Student: The target is thioredoxin-dependent peroxiredoxin: MIYFYPRDFTPGCTTEADEFSKDYNKFKKAGIEIVGISKDDVDSHRKFCDKMKIPYILLSDIDTEVSKKFGIWGKKKFMGREFMGIIRSTFLVNEKGKIFKVYPKVKPAGHSKEVLEAYANV

The starting binder is: QPERVVEPFYVEAQTATPPALRRIARLFRALARELAGDRLERFEIRIRYRPPGDDDPRRVREARFRFDRGRGLRLVSDRLVLQ

Structure prediction before any mutation:
């Protein structure tokens, strides 16, 4: 699986990463690779991984071109302001290398178990 | 109509091993198939990374993987990045 998240160290991204990390052994036993993507640089990702004990890889979409190609770079509203950013989303890949499920707007809490259930029903 | 040739993806990992680089490339092949459908002819991903245990910014490397229909996914280069 590959997931996109707005930014390191924010409450939602922390919750999402914490739940995936706690469930990591279940993902590993099922043969499911976890990769996270944000626009943060690798130094931020290193610090975030160290603080949260994240056992999987975080990638930097530094020029935002990956996010734009998948339509998950879009309008966000924060404190009454509109700006562009990564929309929290998840893409599930099966053993044949095809995407079989897309979560285009993710709520962090409970999402790790939601993904595990989706793979169990494949 | 979706493009059968997807423009290169660019990402950076803080560090990666050769098996990890290949796993990343496979995930991006899945993303490229989503963009181009089953008619994907070609895509490329460039992954910037540091070797394990090396955080010197002058030692950032770039691994390039290329997919071509009929030839599969291949590592085509892994070189130091110019500063």

Tutor: All structures and binding effects here are computed, and none has been checked by experiment.

Student: What does the first trial, E12Y/A13V/F28S, do?

Tutor: Predicted binding is much weaker. The binder's helix residue Phe28 rests on the target's Ile2, Ile37, Leu59 and Val66, while serine makes no lasting contact, probably leaving that greasy patch unfilled. The pose shifts: on the binder's strand, Tyr12 pairs its backbone with target Leu58 instead of Ser60, and Val13 meets target Ile57. The starting design remains the incumbent.

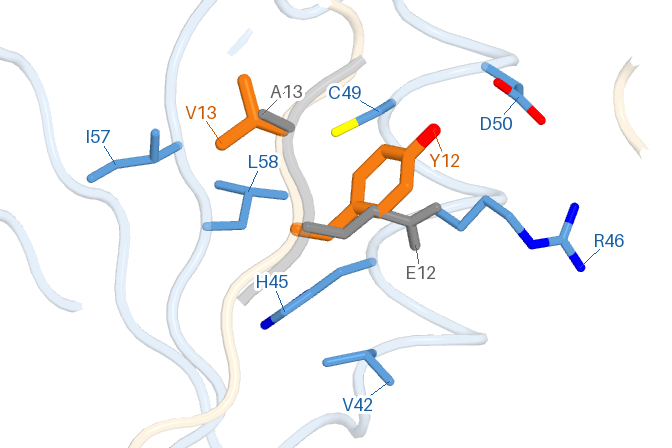
E12Y/A13V near target His45, Arg46, Ile57 and Leu58, with the old binder laid onto the new pose; old side chains are gray, new ones orange and target residues blue. Throughout, dashed lines are the polar contacts of just the one model drawn; some don't hold up in repeat predictions, and the text doesn't count them.

Student: And E12Q/A13I?

Tutor: Predicted binding is essentially unchanged, so the incumbent stays. Binder Gln12 keeps the backbone hydrogen bond to target Ser60, which needs no particular side chain. Ile13 reaches target Ile57 and Leu59, without evident benefit.

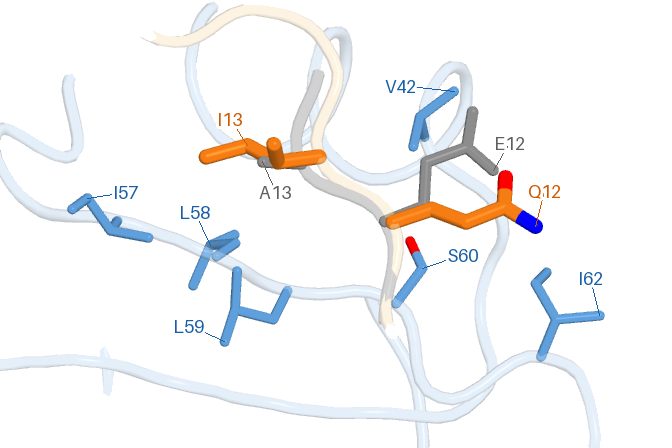
E12Q/A13I beside target Ile57, Leu59 and Ser60.

Student: What about E12Q/F28K/A30R?

Tutor: These are predicted to weaken binding greatly, and no reliable pose emerges. E12Q was just tolerated, so suspicion falls on the helix, where charges replace Phe28 and Ala30, both facing hydrophobic target residues, the latter Val93.

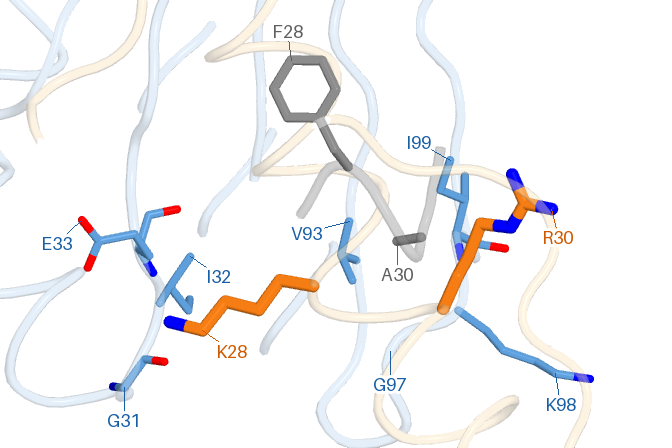
F28K/A30R laid onto the earlier pose, with target Glu33, Val93 and Ile99.

Student: How does Q14D/E34H fare?

Tutor: It is predicted to strengthen binding and becomes the incumbent. In a binder loop, Gln14 lay against target Arg46; aspartate forms a salt bridge with it and touches target Val42. On the helix, His34 keeps target Ile99 but loses Phe70. The new charge pair may help, as may removing an acid from a hydrophobic surface.

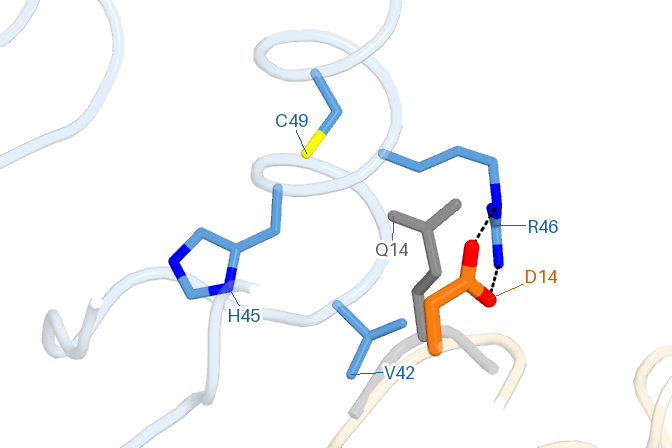
Q14D beside target Val42 and Arg46.

Student: Then V11A/D14A?

Tutor: Predicted binding holds about level, and neither is adopted. The binder's strand residue 11 still touches target Leu59. Ala14 trades the salt bridge for packing and a backbone hydrogen bond with target Arg46, so the charge pair seems dispensable.

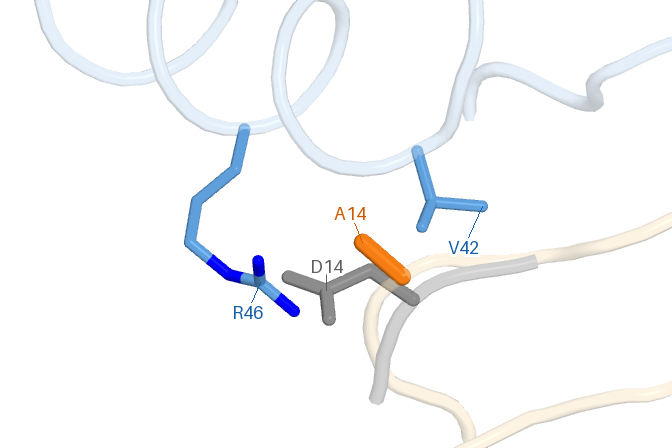
D14A with target Val42 and Arg46.

Student: What follows from D14T/I24E/L27V?

Tutor: Much weaker predicted binding. Binder Thr14 lacks the salt bridge, but so did alanine. The helix is likelier responsible: Glu24 brings charge to target Ile57 and loses Leu59, while the shorter Val27 touches target Ile2 instead of Val35 and Val93.

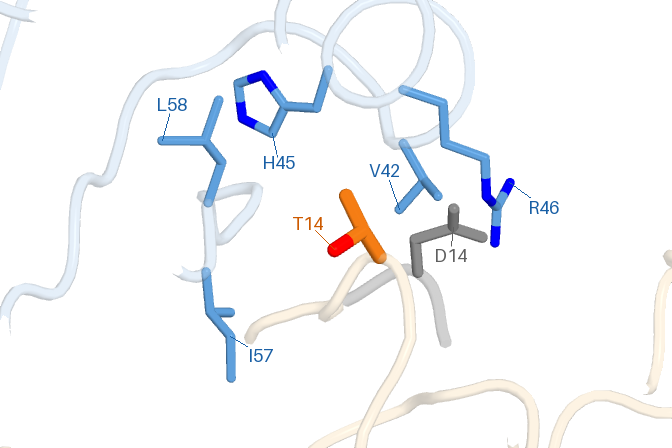
D14T near target His45 and Arg46.

Student: And E7K/V11A/R50L?

Tutor: The combination is predicted to destabilize the complex. Binder Lys7, in a loop, keeps the backbone hydrogen bond to target Lys69, and Ala11 still meets target Leu59. Leu50, in another loop, even removes a like charge near target Arg46. The contacts don't explain the loss.

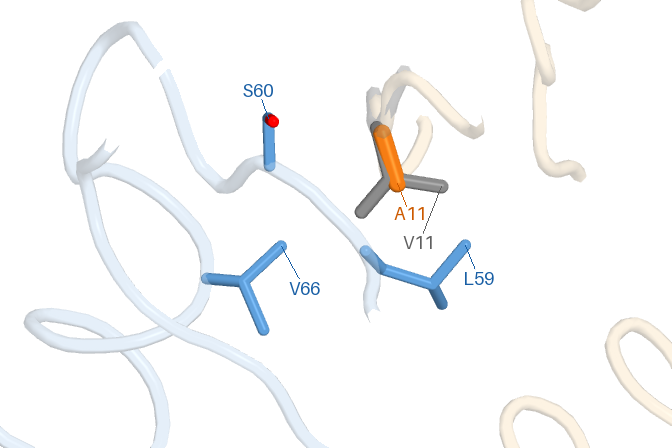
V11A near target Leu59, Ser60 and Val66.

Student: What happens with E12R/H34R?

Tutor: Little changes in predicted binding, so the incumbent stands. Despite the charge reversal, binder residue 12 still contacts target Ser60 and Ile62. Arg34 adds target Phe91 to Ile99, but binder Leu31 loses Ile99.

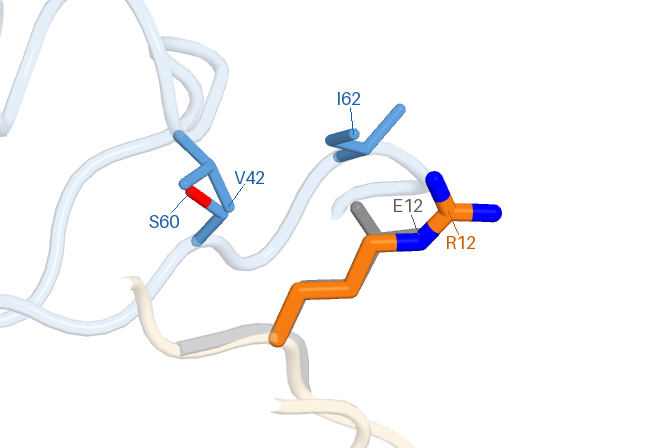
E12R beside target Ser60 and Ile62.

Student: How about F28R/R33Y?

Tutor: Predicted binding is far weaker, with no trustworthy pose. Arginine would put a charge into the hydrophobic patch that binder Phe28 fills. Tyrosine also replaces the helix's Arg33, which hydrogen-bonded to the backbone of target Lys96 and Gly97, so both may contribute.

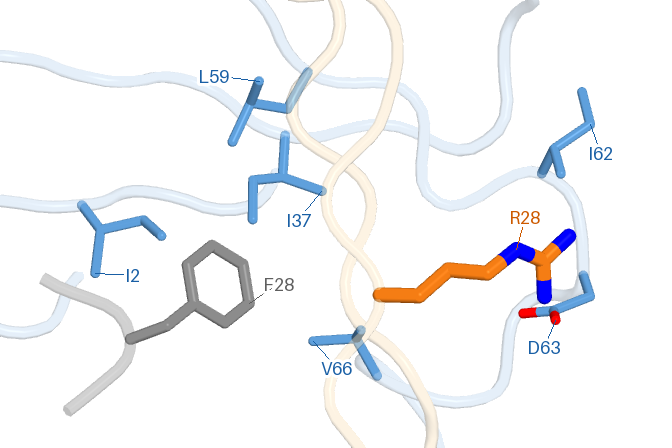
F28R laid onto the earlier pose, among target Ile2, Ile37, Leu59 and Val66.

Student: And D14I/L35K?

Tutor: This pair is predicted to stabilize the complex and is carried forward. Binder Ile14 gives up the salt bridge to lie against target His45 and Arg46. On the helix, Leu35 touched target Lys69 and Phe70; lysine keeps Phe70 and hydrogen-bonds to the backbone of target Gly71. Its long stem and polar tip plausibly suit that spot, though the credit can't be divided.

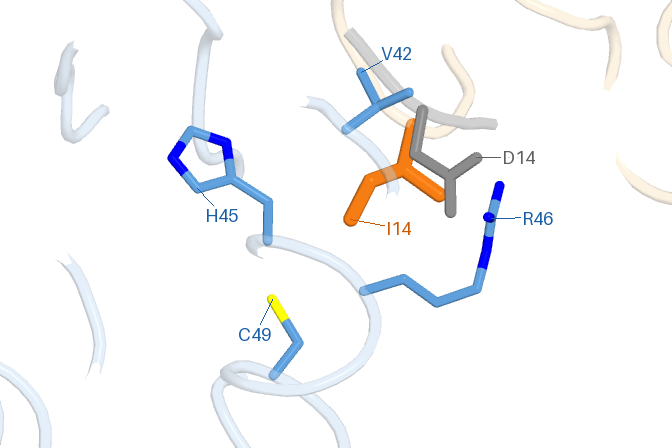
D14I beside target His45 and Arg46.

Student: What does V6L/Y10H do?

Tutor: It leaves predicted binding about the same and is dropped. The binder's loop residue 6 has no stable target contact either way, and strand residue 10 only grazes target Asp63 and Val66 and nearby residues.

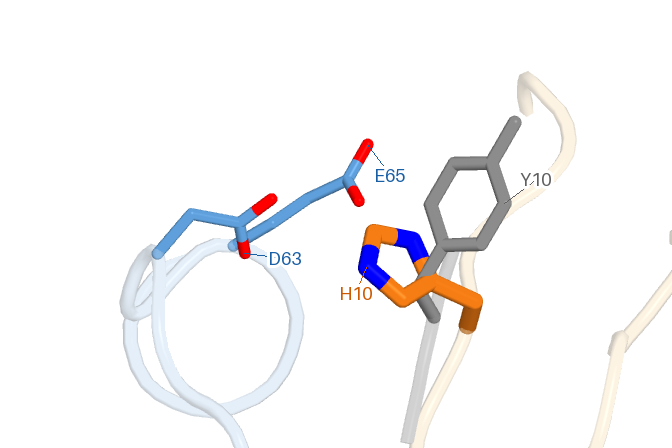
Y10H near target Asp63 and Glu65.

Student: What about Q1G/E7P/V81I?

Tutor: Predicted binding is stronger, making this the incumbent. All three sit in binder loops and none holds the target steadily; Glu7 had only brushed target Lys69. Proline might stiffen its loop, but the contacts offer no explanation.

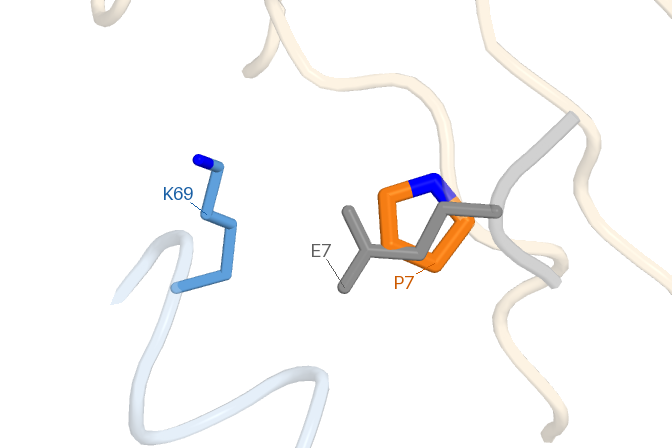
E7P near target Lys69.

Student: Then V5P/V11T?

Tutor: They are predicted to weaken binding sharply. In the incumbent, the binder's loop residue Val5 rests on target Lys69 and Phe70, and proline loses both. Thr11 keeps target Leu59 and hydrogen-bonds to the Ser60 backbone, but brings a hydroxyl to a hydrophobic surface. Either could be costly.

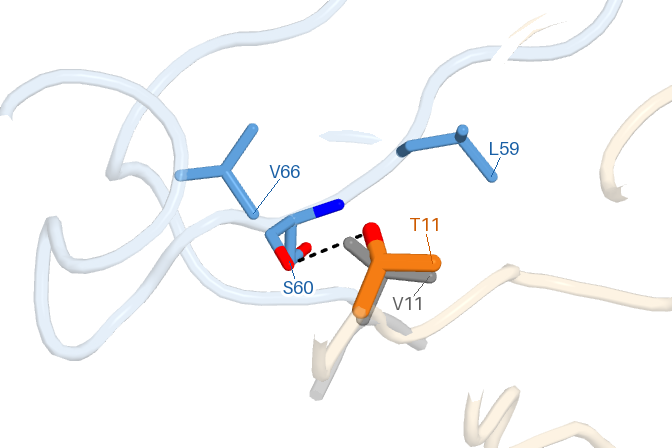
V11T beside target Leu59, Ser60 and Val66.

Student: How does F9Y/A13H turn out?

Tutor: Predicted binding falls steeply. The binder's strand residue Phe9 covers target Glu65, Val66, Lys69 and Phe70, whereas tyrosine retains only Val66. His13 reaches target Arg46, and binder Ile14 loses target His45. The added hydroxyl or the bulkier residue 13 may unsettle the strand.

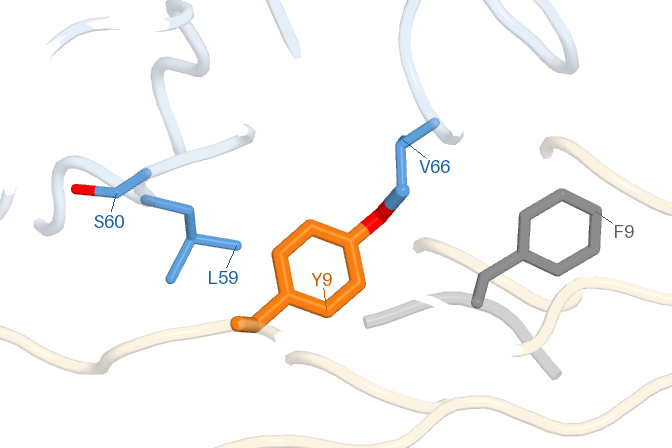
F9Y near target Leu59, Ser60 and Val66, with the old binder laid onto the new pose.

Student: And E12D/K35R?

Tutor: There is no appreciable predicted change, and the incumbent stays. Binder Asp12 preserves the contacts with target Val42 and Ser60. Lys35 now hydrogen-bonds to the backbone of target Lys69, and arginine does likewise while also touching Phe70.

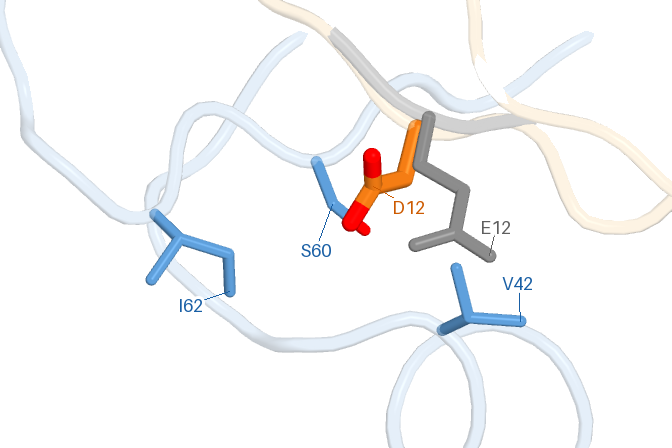
E12D with target Val42 and Ser60.

Student: What of G1Q/I14H?

Tutor: Predicted binding is weaker. Binder residue 1 stays clear of the target, while His14 contacts target Val42, Arg46 and Cys49 but loses His45. Isoleucine may fit better, although this also reverses a mutation from the previous gain.

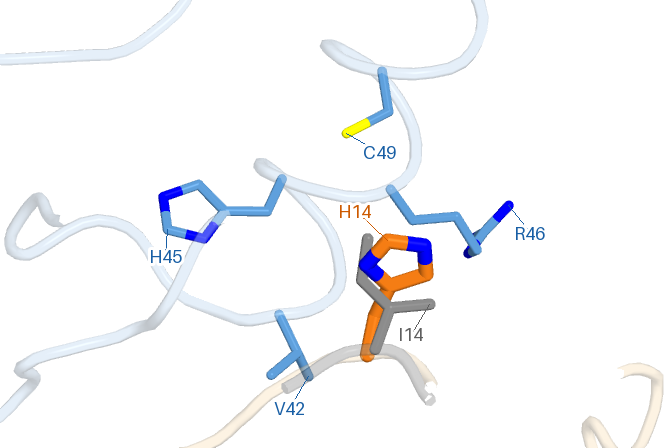
I14H among target Val42, His45, Arg46 and Cys49.

Student: And F9N/I14V?

Tutor: The pair is predicted to destabilize the complex. Binder Asn9 hydrogen-bonds to target Lys69 but gives up Glu65 and Val66, and Val14 exchanges target His45 for Val42. A polar bond apparently doesn't repay the lost hydrophobic surface.

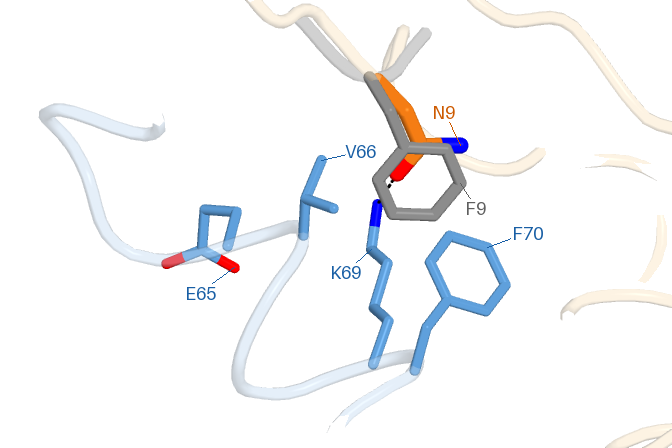
F9N near target Glu65, Val66, Lys69 and Phe70.

Student: What does V5S/F28W give?

Tutor: Far weaker predicted binding. Binder Ser5 loses target Lys69 and Phe70, as proline did. Trp28 keeps target Leu59 and Val66 but swaps Phe70 for Ile37. The larger ring may fit poorly, though losing Val5 could account for the drop.

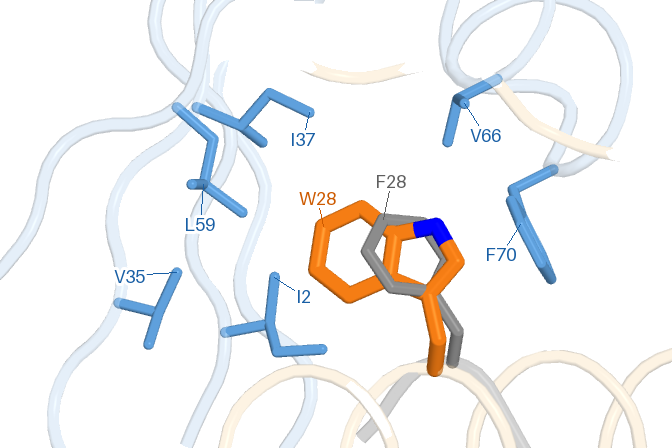
F28W among target Ile37, Leu59, Val66 and Phe70.

Student: And F28R/L31S?

Tutor: These are predicted to weaken binding severely, leaving no dependable pose. The binder helix loses Phe28 along with Leu31, which nestled against target Ile2, Phe70, Phe91 and Ile99. Charged and small polar side chains are presumably poor substitutes there.

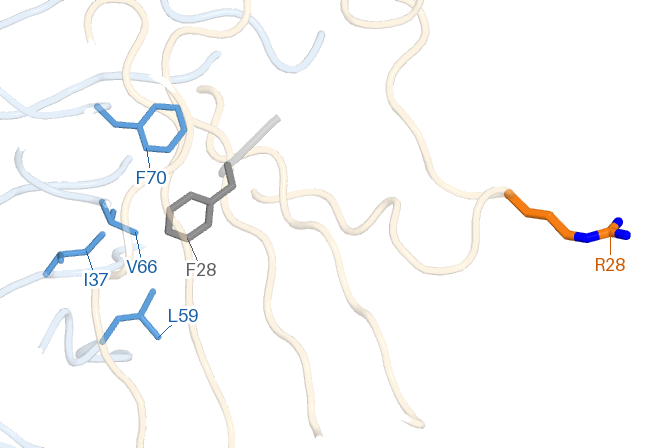
F28R laid onto the earlier pose, near target Leu59, Val66 and Phe70.

Student: Which design comes out best?

Tutor: The one carrying Q1G/E7P/Q14I/E34H/L35K/V81I, with a confidently modeled interface and much stronger predicted binding than the start: GPERVVPPFYVEAITATPPALRRIARLFRALARHKAGDRLERFEIRIRYRPPGDDDPRRVREARFRFDRGRGLRLVSDRLILQ

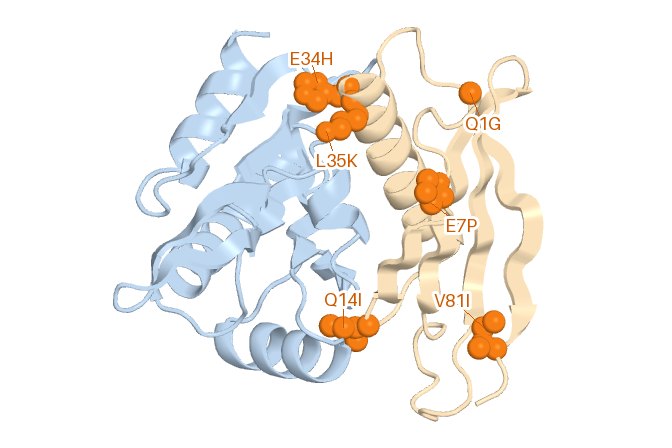
The final complex, with the target pale blue, the binder pale orange and side chains differing from the start as orange spheres.

Student: So what does this target want from a binder?

Tutor: The predictions favor a hydrophobic helix face, with binder Ile24, Leu27, Phe28 and Leu31 covering the target surface formed by Ile57, Leu59, Val35, Val93, Val66, Phe70 and Phe91. Every variant replacing Phe28 has much weaker predicted binding, though each carries other mutations. Alongside, they favor binder Val5 and Phe9 against target Lys69 and Phe70, and a strand whose residue 12 pairs its backbone with target Ser60, accepting acidic, neutral or basic side chains.

At the edges, they favor binder Ile14 against target His45 and Arg46, histidine or arginine at 34 by target Ile99, and lysine or arginine at 35 to reach the target's backbone. They disfavor charged or small polar residues on the hydrophobic face, and trading its packing, or that of Phe9, for a hydrogen bond.